Exploring a minibinder's interface with a Chitinophaga beta-barrel

A methionine lies on the strands of this binding site, a flexible, oily side chain with polar glutamine and threonine for neighbours. It belongs to our target, a calycin-like beta-barrel domain-containing protein from Chitinophaga.

Target sequence: MKLSRVAAIFMVAAMIFSACKKDDAQPEAIFSFTFEGKQYVSSGTSAYYSDTVITGKKTLVIDGVTNNFKEHMQLMITSPDGEMPVGTYGGSAASLMPVTDSTESGYIGVSTINVQITSINSKRAEGTFSGTLSKSGETEKPLTDGTFKVNIN

Starting minibinder, 68 residues: QVLELLEEVKKLPGAEDFVELIEERYGDVIEALESGESSDSEEVEEAEIAIAFALAMILRYLEWRNRQ

The two are predicted to dock like this:
């Protein structure tokens, strides 16, 4: 009966390996940044346009839950004129907030995020961002190494 | 729009700390909007945009959290 245990171990290892490959095969949706020395990453992001966040301005909303399921991440990129070509978008906003109902508010950066869109079309946007986040009563803290590669709904 | 967003946020469970943040940063602008004073200045327009961003992010987060 020892040969059947070896076969079972090999099958389990193969399934684990296949699952890792499948996860690695979905590089199209990633949303990440560094804050307070920790990297936050979401692979299950959504992205969509809204014209109701700021009247008369096109806004790309990107949100997701971190892959460890502890935080909710958002980035809002606003175009001044209803178009969103490749370029730099200062005065953008971001947030990092807990998933669970807690007494702690999250962090928000309002008009403190600078975004660079490096590639965009009707179905997808890619770029980088950085800036600051803050919470009531605390000094602003840097958000660095922001990256998004998202599919637009 | 700003005042409508603020009222929607205030209705949601868990909004108190966020409303305090908004009032701490933008209370003067909110009071001016509540008084019905119109504004054409760039400074007030920029503040209204910042408040709308903050309220929209908070609203989307709280609505998402409350559905979990």
């Amino acid at each position: 009966m020892k040969l059947s245990r070896v076969a079972a171990i090999f099958m389990v290892a193969a399934m684990i390996f296949s699952a890792c490959k499948k996860d690695d095969a979905q590089p199209e949706a990633i949303f990440s940044f560094t804050f307070e020395g920790k990297q936050y990453v979401s692979s299950g992001t959504s992205a969509y346009y809204s014209d109701t966040v700021i009247t008369g301005k096109k806004t790309l909303v990107i949100d997701g839950v971190t892959n460890n399921f502890k935080e909710h991440m958002q980035l809002m990129i606003t175009s001044p004129d209803g178009e969103m070509p490749v370029g730099t978008y200062g005065g953008s906003a971001a947030s990092l907030m807990p998933v669970t109902d807690s007494t702690e508010s999250g962090y928000i950066g309002v008009s403190t995020i600078n975004v660079q869109i490096t590639s965009i079309n009707s179905k997808r946007a890619e770029g980088t961002f950085s800036g600051t986040l803050s919470k009531s009563g605390e000094t602003e803290k840097p958000l660095t190494d922001g990256t998004f590669k998202v599919n637009i709904n | 729009q700003v005042l409508e967003l603020l009222e929607e946020v205030k209705k949601l469970p868990g909004a108190e700390d966020f409303v305090e943040l908004i009032e701490e940063r933008y209370g003067d602008v909110i009071e001016a909007l509540e008084s019905g004073e119109s504004s054409d200045s760039e400074e007030v327009e920029e503040a209204e945009i910042a408040i709308a961003f903050a309220l929209a992010m908070i609203l989307r987060y709280l609505e998402w959290r409350n559905r979990q």

That methionine is the target's Met76, and the binder approaches the surrounding surface mainly through its second and third helices. All structures and binding outcomes here come from computed models of the complex, with nothing measured. Each design makes replacements in the reference, the best binder so far, and these carry forward only if predicted binding is stronger.

1. Problem: What happens when we change glutamate 24 to glutamine and alanine 52 to tyrosine? In helix 2, Glu24 hydrogen-bonds to target Ser136, while Ala52 in helix 3 grazes target Val53 and Ile54. Solution: Predicted binding is weaker. The binder finds no reliable placement, so its contacts cannot tell us why, although a tyrosine may be too bulky here.

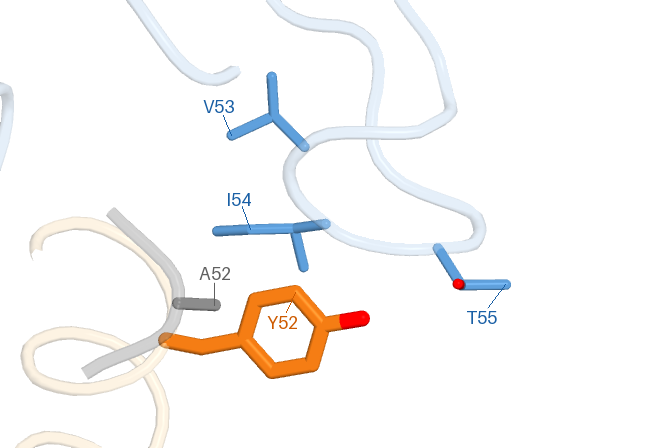
Alanine 52 to tyrosine, with the old side chain gray, the new one orange, and target Val53, Ile54 and Thr55 blue. Throughout, dashed lines are the polar contacts of just the one model drawn; a bond that most other predictions lack is treated as absent in the text.

2. Problem: How does helix 3 respond to changing phenylalanine 53 to histidine and arginine 60 to lysine? Phe53 rests against target Val53, Ile54, Met76, Thr78 and Ala93, and the binder's Arg60 also meets that methionine. Solution: Predicted binding is about the same. His53 covers less of the patch but hydrogen-bonds to target Thr78, which may compensate. Lys60 only brushes target Tyr48 and Gln74.

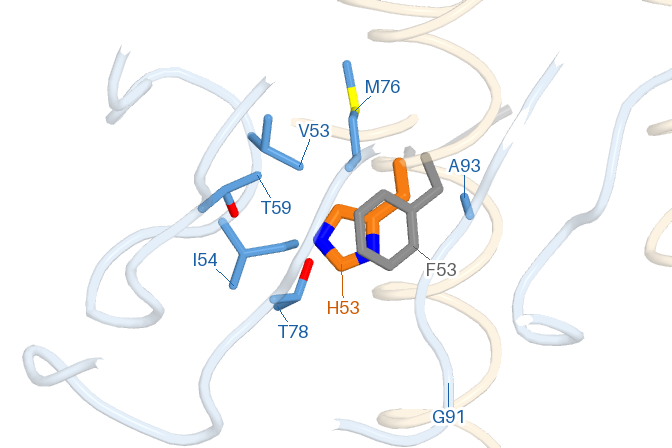
Phenylalanine 53 to histidine, among target Val53, Ile54, Met76, Thr78 and Ala93.

3. Problem: In helix 3, Ala56 touches target Val53, while Tyr61 lies against target His72, Met97 and Pro98 and hydrogen-bonds to the proline's backbone. What follows from changing alanine 56 to isoleucine and tyrosine 61 to histidine? Solution: Little changes in predicted binding. Ile56 extends to target Met76, and His61 keeps the backbone bond while adding one to target His72. One polar ring seems able to stand in for another.

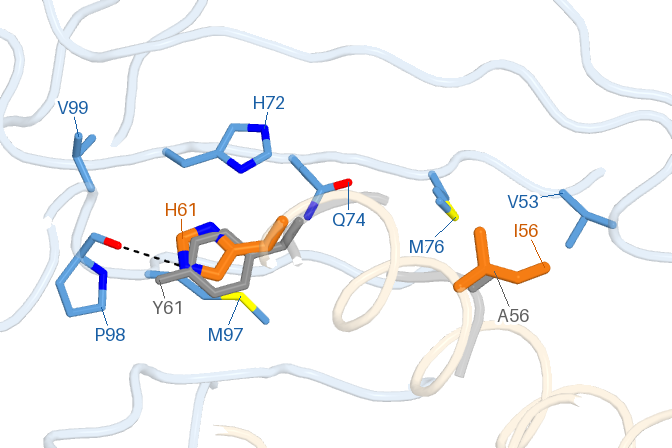
Tyrosine 61 to histidine and alanine 56 to isoleucine, with target Val53, His72, Met76, Met97 and Pro98.

4. Problem: What if we change phenylalanine 53 to methionine and tryptophan 64 to threonine? Phe53 covers the patch around target Met76, and Trp64, further along helix 3, contacts target Val65, His72 and Val99. Solution: The design is level with the reference in predicted binding. Met53 retains target Met76 and Ala93, and Thr64 only target His72. New contacts elsewhere, including binder Ile49 with target Lys57, may offset the lost packing.

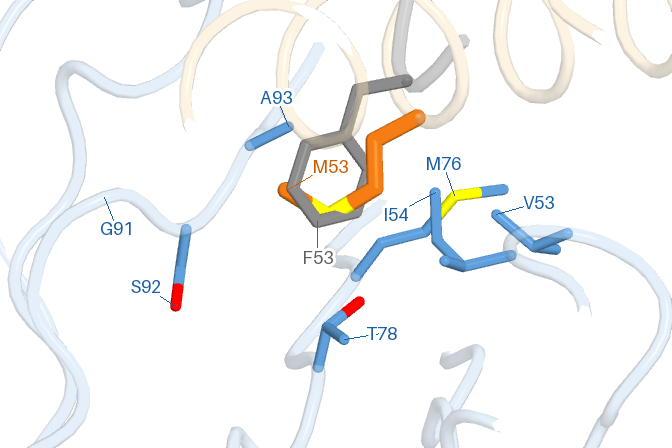
Phenylalanine 53 to methionine, near target Val53, Ile54, Met76 and Ala93.

5. Problem: At the binder's tip, Gln1 hydrogen-bonds to target Thr55 and the backbone of target Thr52, while Ala52 skims target Val53 and Ile54. What comes of changing glutamine 1 to glycine and alanine 52 to leucine? Solution: Predicted binding holds steady. Gly1 has no lasting contact, and Leu52 only just reaches target Ile54. Hydrogen bonds from a presumably mobile chain end may be worth little.

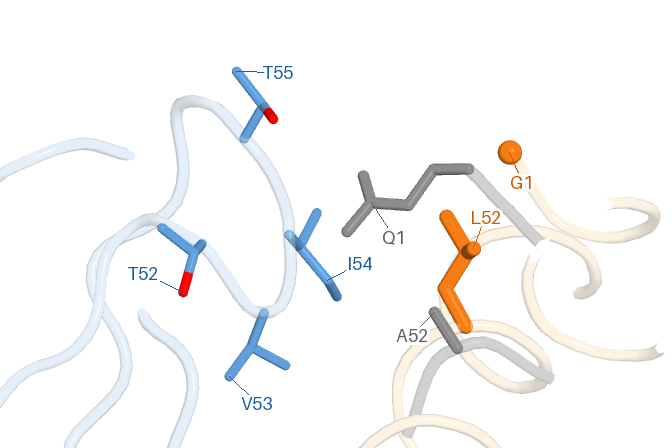
Glutamine 1 to glycine and alanine 52 to leucine, beside target Thr52, Val53, Ile54 and Thr55.

6. Problem: What is the effect of changing tyrosine 26 to methionine and arginine 65 to isoleucine? Tyr26 in helix 2 lightly touches target Val110, and Arg65 in helix 3 lies against target Asp101. Solution: This pair gives weaker predicted binding, with no trustworthy arrangement of the complex. Losing a positive charge beside the aspartate could matter, but either replacement may be responsible.

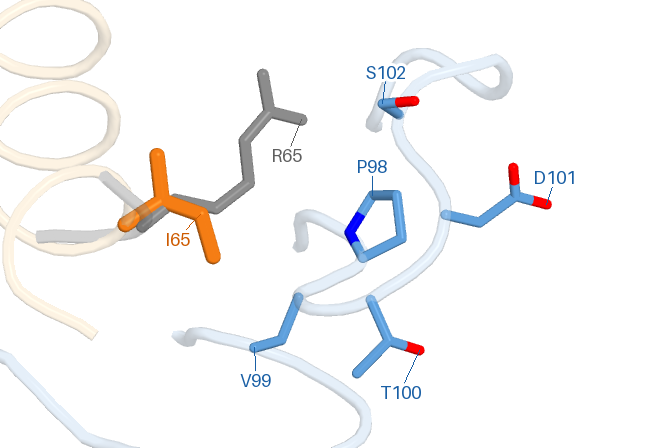
Arginine 65 to isoleucine, with target Val99, Thr100, Asp101 and Ser102.

7. Problem: Phe18 in helix 2 leans on target Met97 and Ser105, while Ala50 in helix 3 scarcely meets target Val110 and Ser111. Suppose we change phenylalanine 18 to valine and alanine 50 to isoleucine? Solution: Binding is predicted to be weaker, and the binder's position becomes uncertain. Both new residues branch close to the backbone, which helices tend to dislike, and valine lacks the ring's reach. Either explanation is only a possibility.

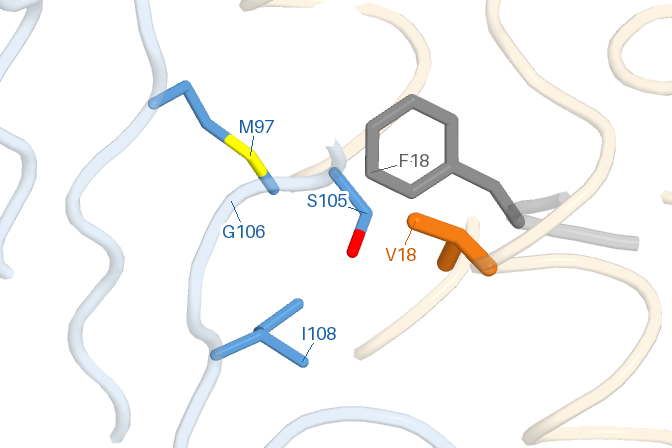
Phenylalanine 18 to valine, near target Met97, Ser105, Gly106 and Ile108.

8. Problem: What do we get by changing phenylalanine 53 to methionine and arginine 60 to asparagine? Both original residues touch target Met76, with the ring also covering the surrounding patch. Solution: Predicted binding is stronger, and this design becomes the reference. Met53 fits against target Ile54, Met76, Thr78, Ser92 and Ala93, while Asn60 hydrogen-bonds to target Asp63 and Gln74. A short amide that both donates and accepts hydrogen bonds plausibly suits that polar pair, though neither replacement is tested alone.

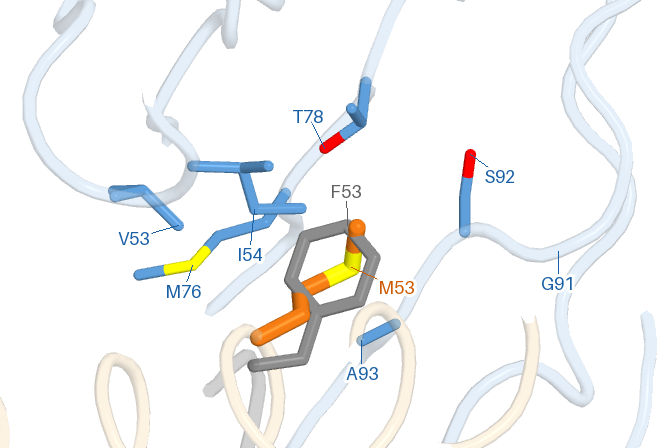
Phenylalanine 53 to methionine, among target Ile54, Met76, Thr78, Ser92 and Ala93.

9. Problem: Arg25 in helix 2 forms a salt bridge with target Glu140 and hydrogen-bonds to the backbone of target Val110, a residue that both it and binder Ala54 touch. How does changing arginine 25 to lysine and alanine 54 to asparagine play out? Solution: There is no clear shift in predicted binding. Asn54 stays against target Val110, while Lys25 makes no consistent contact. The arginine's bonds therefore look dispensable, perhaps because water competes for them.

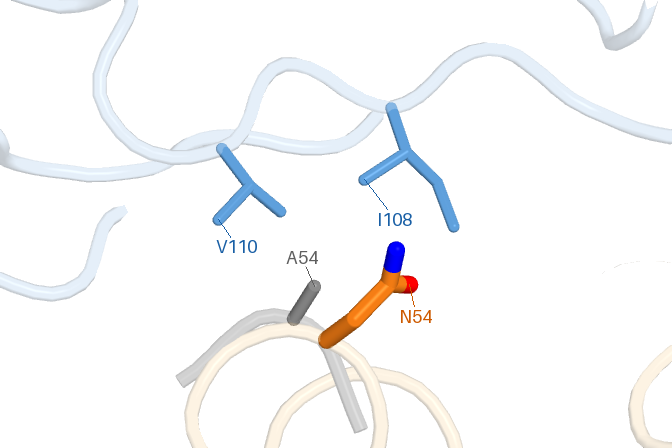
Alanine 54 to asparagine, beside target Ile108 and Val110.

10. Problem: What about changing tyrosine 26 to methionine and methionine 57 to glutamine? Tyr26 now rests on target Val110. Met57 in helix 3 nestles among target Gln74, Met76, Ala93, Ala94, Ser95 and Ile108. Solution: The result is weaker predicted binding. Met26 keeps its contact, while Gln57 hydrogen-bonds to the backbone of target Ala93 and Ala94 but leaves target Ser95 and Ile108. Those bonds may not repay the cost of stripping water from an amide. However, Met26 also appears in design 6, so it remains a suspect.

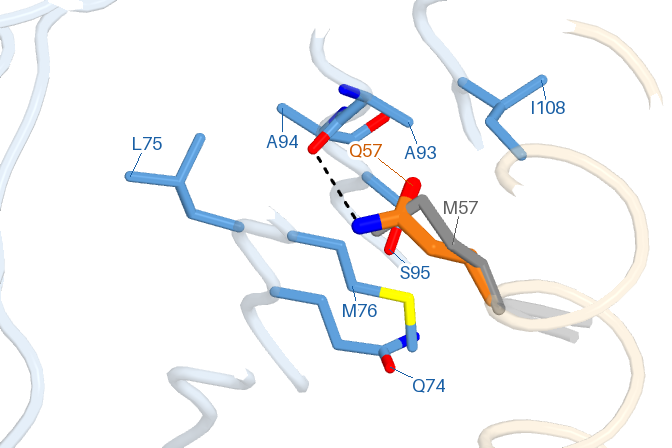
Methionine 57 to glutamine, among target Gln74, Met76, Ala93, Ala94, Ser95 and Ile108.

11. Problem: Leu21 in helix 2 contacts target Ile108, Lys135 and Ser136, and Arg65 now has a salt bridge to target Asp101. What happens on changing leucine 21 to threonine and arginine 65 to leucine? Solution: Predicted binding stays much the same. Thr21 merely grazes target Ser136, as Leu65 does target Val99 and Ser102. The salt bridge appears optional, so lost charge alone is an unlikely explanation for design 6.

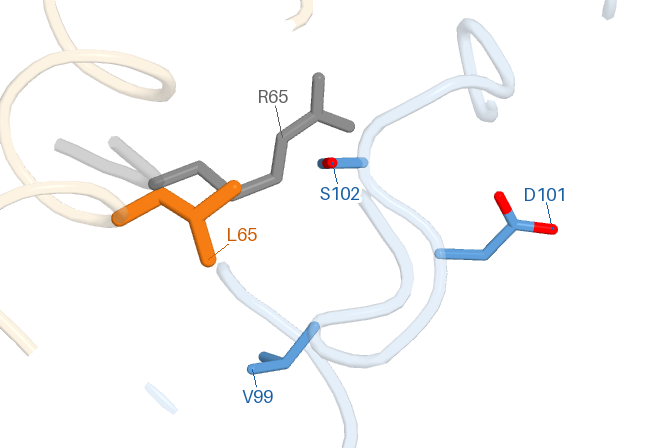
Arginine 65 to leucine, near target Val99, Asp101 and Ser102.

12. Problem: Where does changing methionine 53 to valine and alanine 54 to glutamate lead? Met53 occupies the patch around target Met76, and Ala54 touches target Val110. Solution: The design roughly matches the reference in predicted binding. Both new side chains meet target Val110, and binder position 53 gives up its former partners. The contacts do not explain why this costs so little.

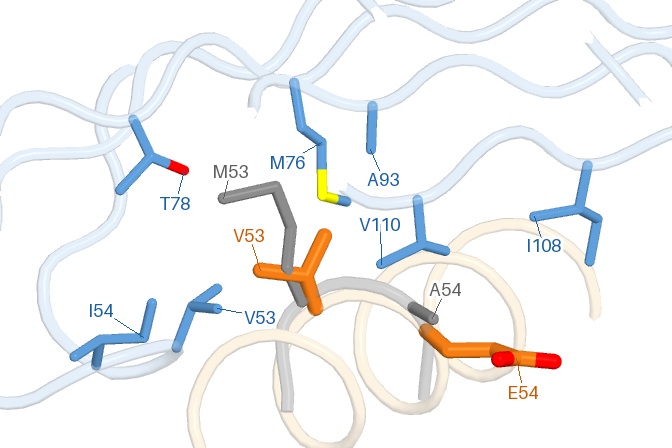
Methionine 53 to valine and alanine 54 to glutamate, with target Ile54, Met76, Ala93 and Val110.

13. Problem: Ala50 sits at the fringe of target Val110 and Ser111, while Met53 spans target Ile54, Met76, Thr78, Ser92 and Ala93. What if we change alanine 50 to phenylalanine and methionine 53 to leucine? Solution: Predicted binding is essentially unchanged. Phe50 settles onto target Val110 and Ser111, whereas Leu53 keeps only target Met76 and Ala93. Packing gained at one position may balance packing lost at the other.

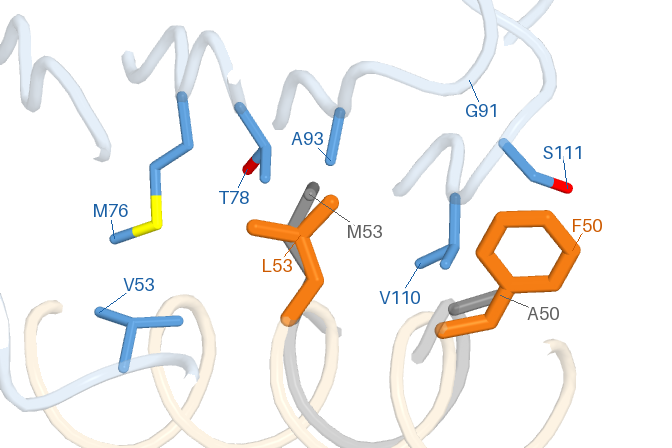
Methionine 53 to leucine and alanine 50 to phenylalanine, with target Met76, Ala93, Val110 and Ser111.

14. Problem: How does the binder fare on changing alanine 56 to leucine and methionine 57 to aspartate? Ala56 touches target Val53 and Met76, and Met57 lies across the strands bearing target Met76, Ala94 and Ile108. Solution: Predicted binding is far weaker, and no dependable bound structure emerges. Burying a negative charge against this uncharged surface is a likely cause, although crowding by the leucine cannot be excluded.

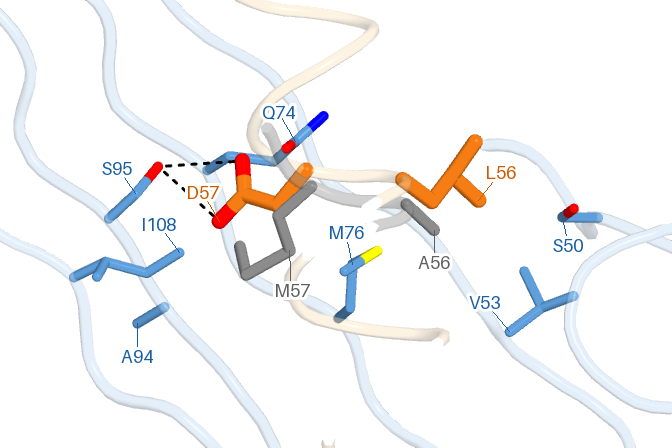
Methionine 57 to aspartate and alanine 56 to leucine, with target Val53, Gln74, Met76 and Ile108.

15. Problem: What results from changing aspartate 17 to arginine and methionine 57 to leucine? Asp17 in helix 2 touches target Ser105. Met57, besides its packing around target Met76, hydrogen-bonds through its backbone to target Gln74. Solution: Stronger predicted binding makes this the new reference. Arg17 reaches target Thr103, while Leu57 keeps the backbone bond and sits against target Gln74, Met76, Ala94 and Ser95. Leucine may supply similar nonpolar contact with less flexibility to lose, but the arginine could also account for the gain.

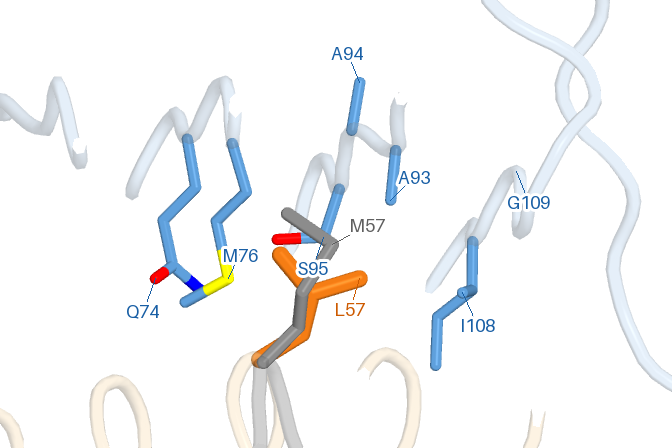
Methionine 57 to leucine, among target Gln74, Met76, Ala94 and Ser95.

16. Problem: Ala50 still makes only glancing contact with target Val110 and Ser111, and Ile58 in helix 3 presses on target Ile108. What does changing alanine 50 to glutamate and isoleucine 58 to tyrosine do? Solution: Binding is predicted to be stronger, so both replacements join the reference. Glu50 lies along target Val110 and Ser111, while Tyr58 only brushes target Met97. Binder Arg17 gains target Glu104 and Ser105, and binder Leu21 regains target Ile108, though some other contacts lapse. Longer reach at position 50 or a resettling of helix 2 may contribute.

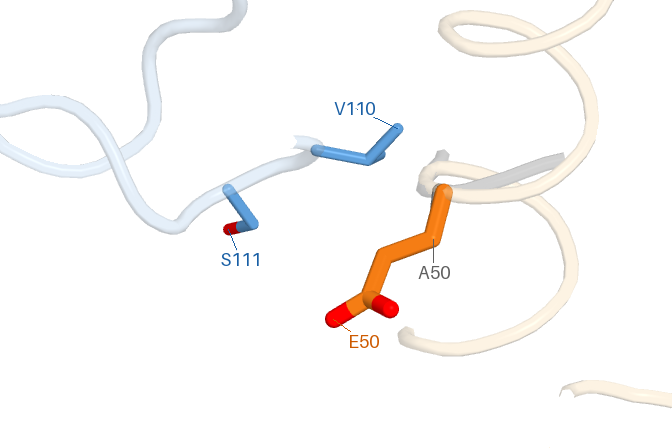
Alanine 50 to glutamate, beside target Val110 and Ser111.

17. Problem: What follows if we change asparagine 60 to serine and tyrosine 61 to arginine? Asn60 hydrogen-bonds to target Gln74, while Tyr61 rests on target His72 and Met97 and bonds to the backbone of target Pro98. Solution: This design has far weaker predicted binding. Yet those contacts persist, with Ser60 adding a hydrogen bond to target Tyr48 and Arg61 one to the backbone of target Asp101. Some packing elsewhere disappears, but the contacts do not readily explain so large a drop. A flexible, charged chain may be a poor substitute for a ring.

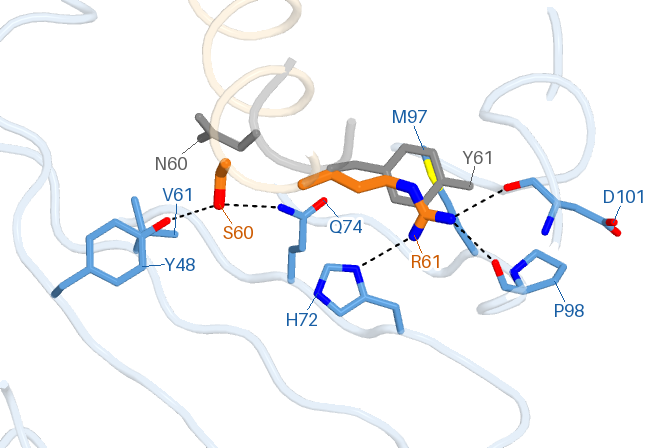
Tyrosine 61 to arginine and asparagine 60 to serine, with target Tyr48, His72, Gln74, Met97, Pro98 and Asp101.

The best overall is design 16, with a confidently modelled interface and far stronger predicted binding than the start. It carries the new residues Arg17, Glu50, Met53, Leu57, Tyr58 and Asn60.

Final sequence: QVLELLEEVKKLPGAERFVELIEERYGDVIEALESGESSDSEEVEEAEIEIAMALALYLNYLEWRNRQ

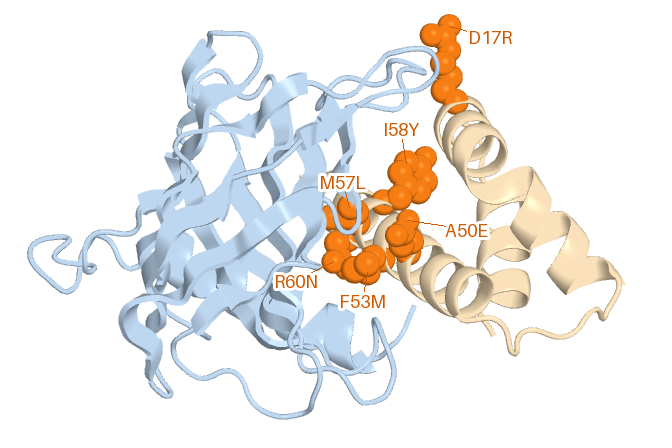
The final complex, with the target pale blue, the binder pale orange, and side chains that differ from the start as orange spheres.

So what does this target want? The predictions favor a helix that lays nonpolar side chains around target Met76, from binder positions 53, 56 and 57. Position 53 accepts varied residues, while 57 appears to prefer leucine or methionine. Further along, they favor asparagine at 60 facing target Gln74, and a polar ring at 61 against target His72 and Met97. Binder Trp64 extends this surface, though it seems replaceable.

Around that core, the favored design sets Glu50 against target Val110 and Ser111, and Arg17 against the target loop from Thr103 to Ser105. Binder Leu21, Glu24 and Arg25 line the region near target Ser136.

The predictions argue most against aspartate at binder position 57 and the combination of Ser60 with Arg61, and also caution against Gln57, Met26, Gln24 with Tyr52, and Val18 with Ile50. Because replacements come in pairs, each single-position preference is an inference. Across these models, extra hydrogen bonds alone are a poor guide to stronger predicted binding.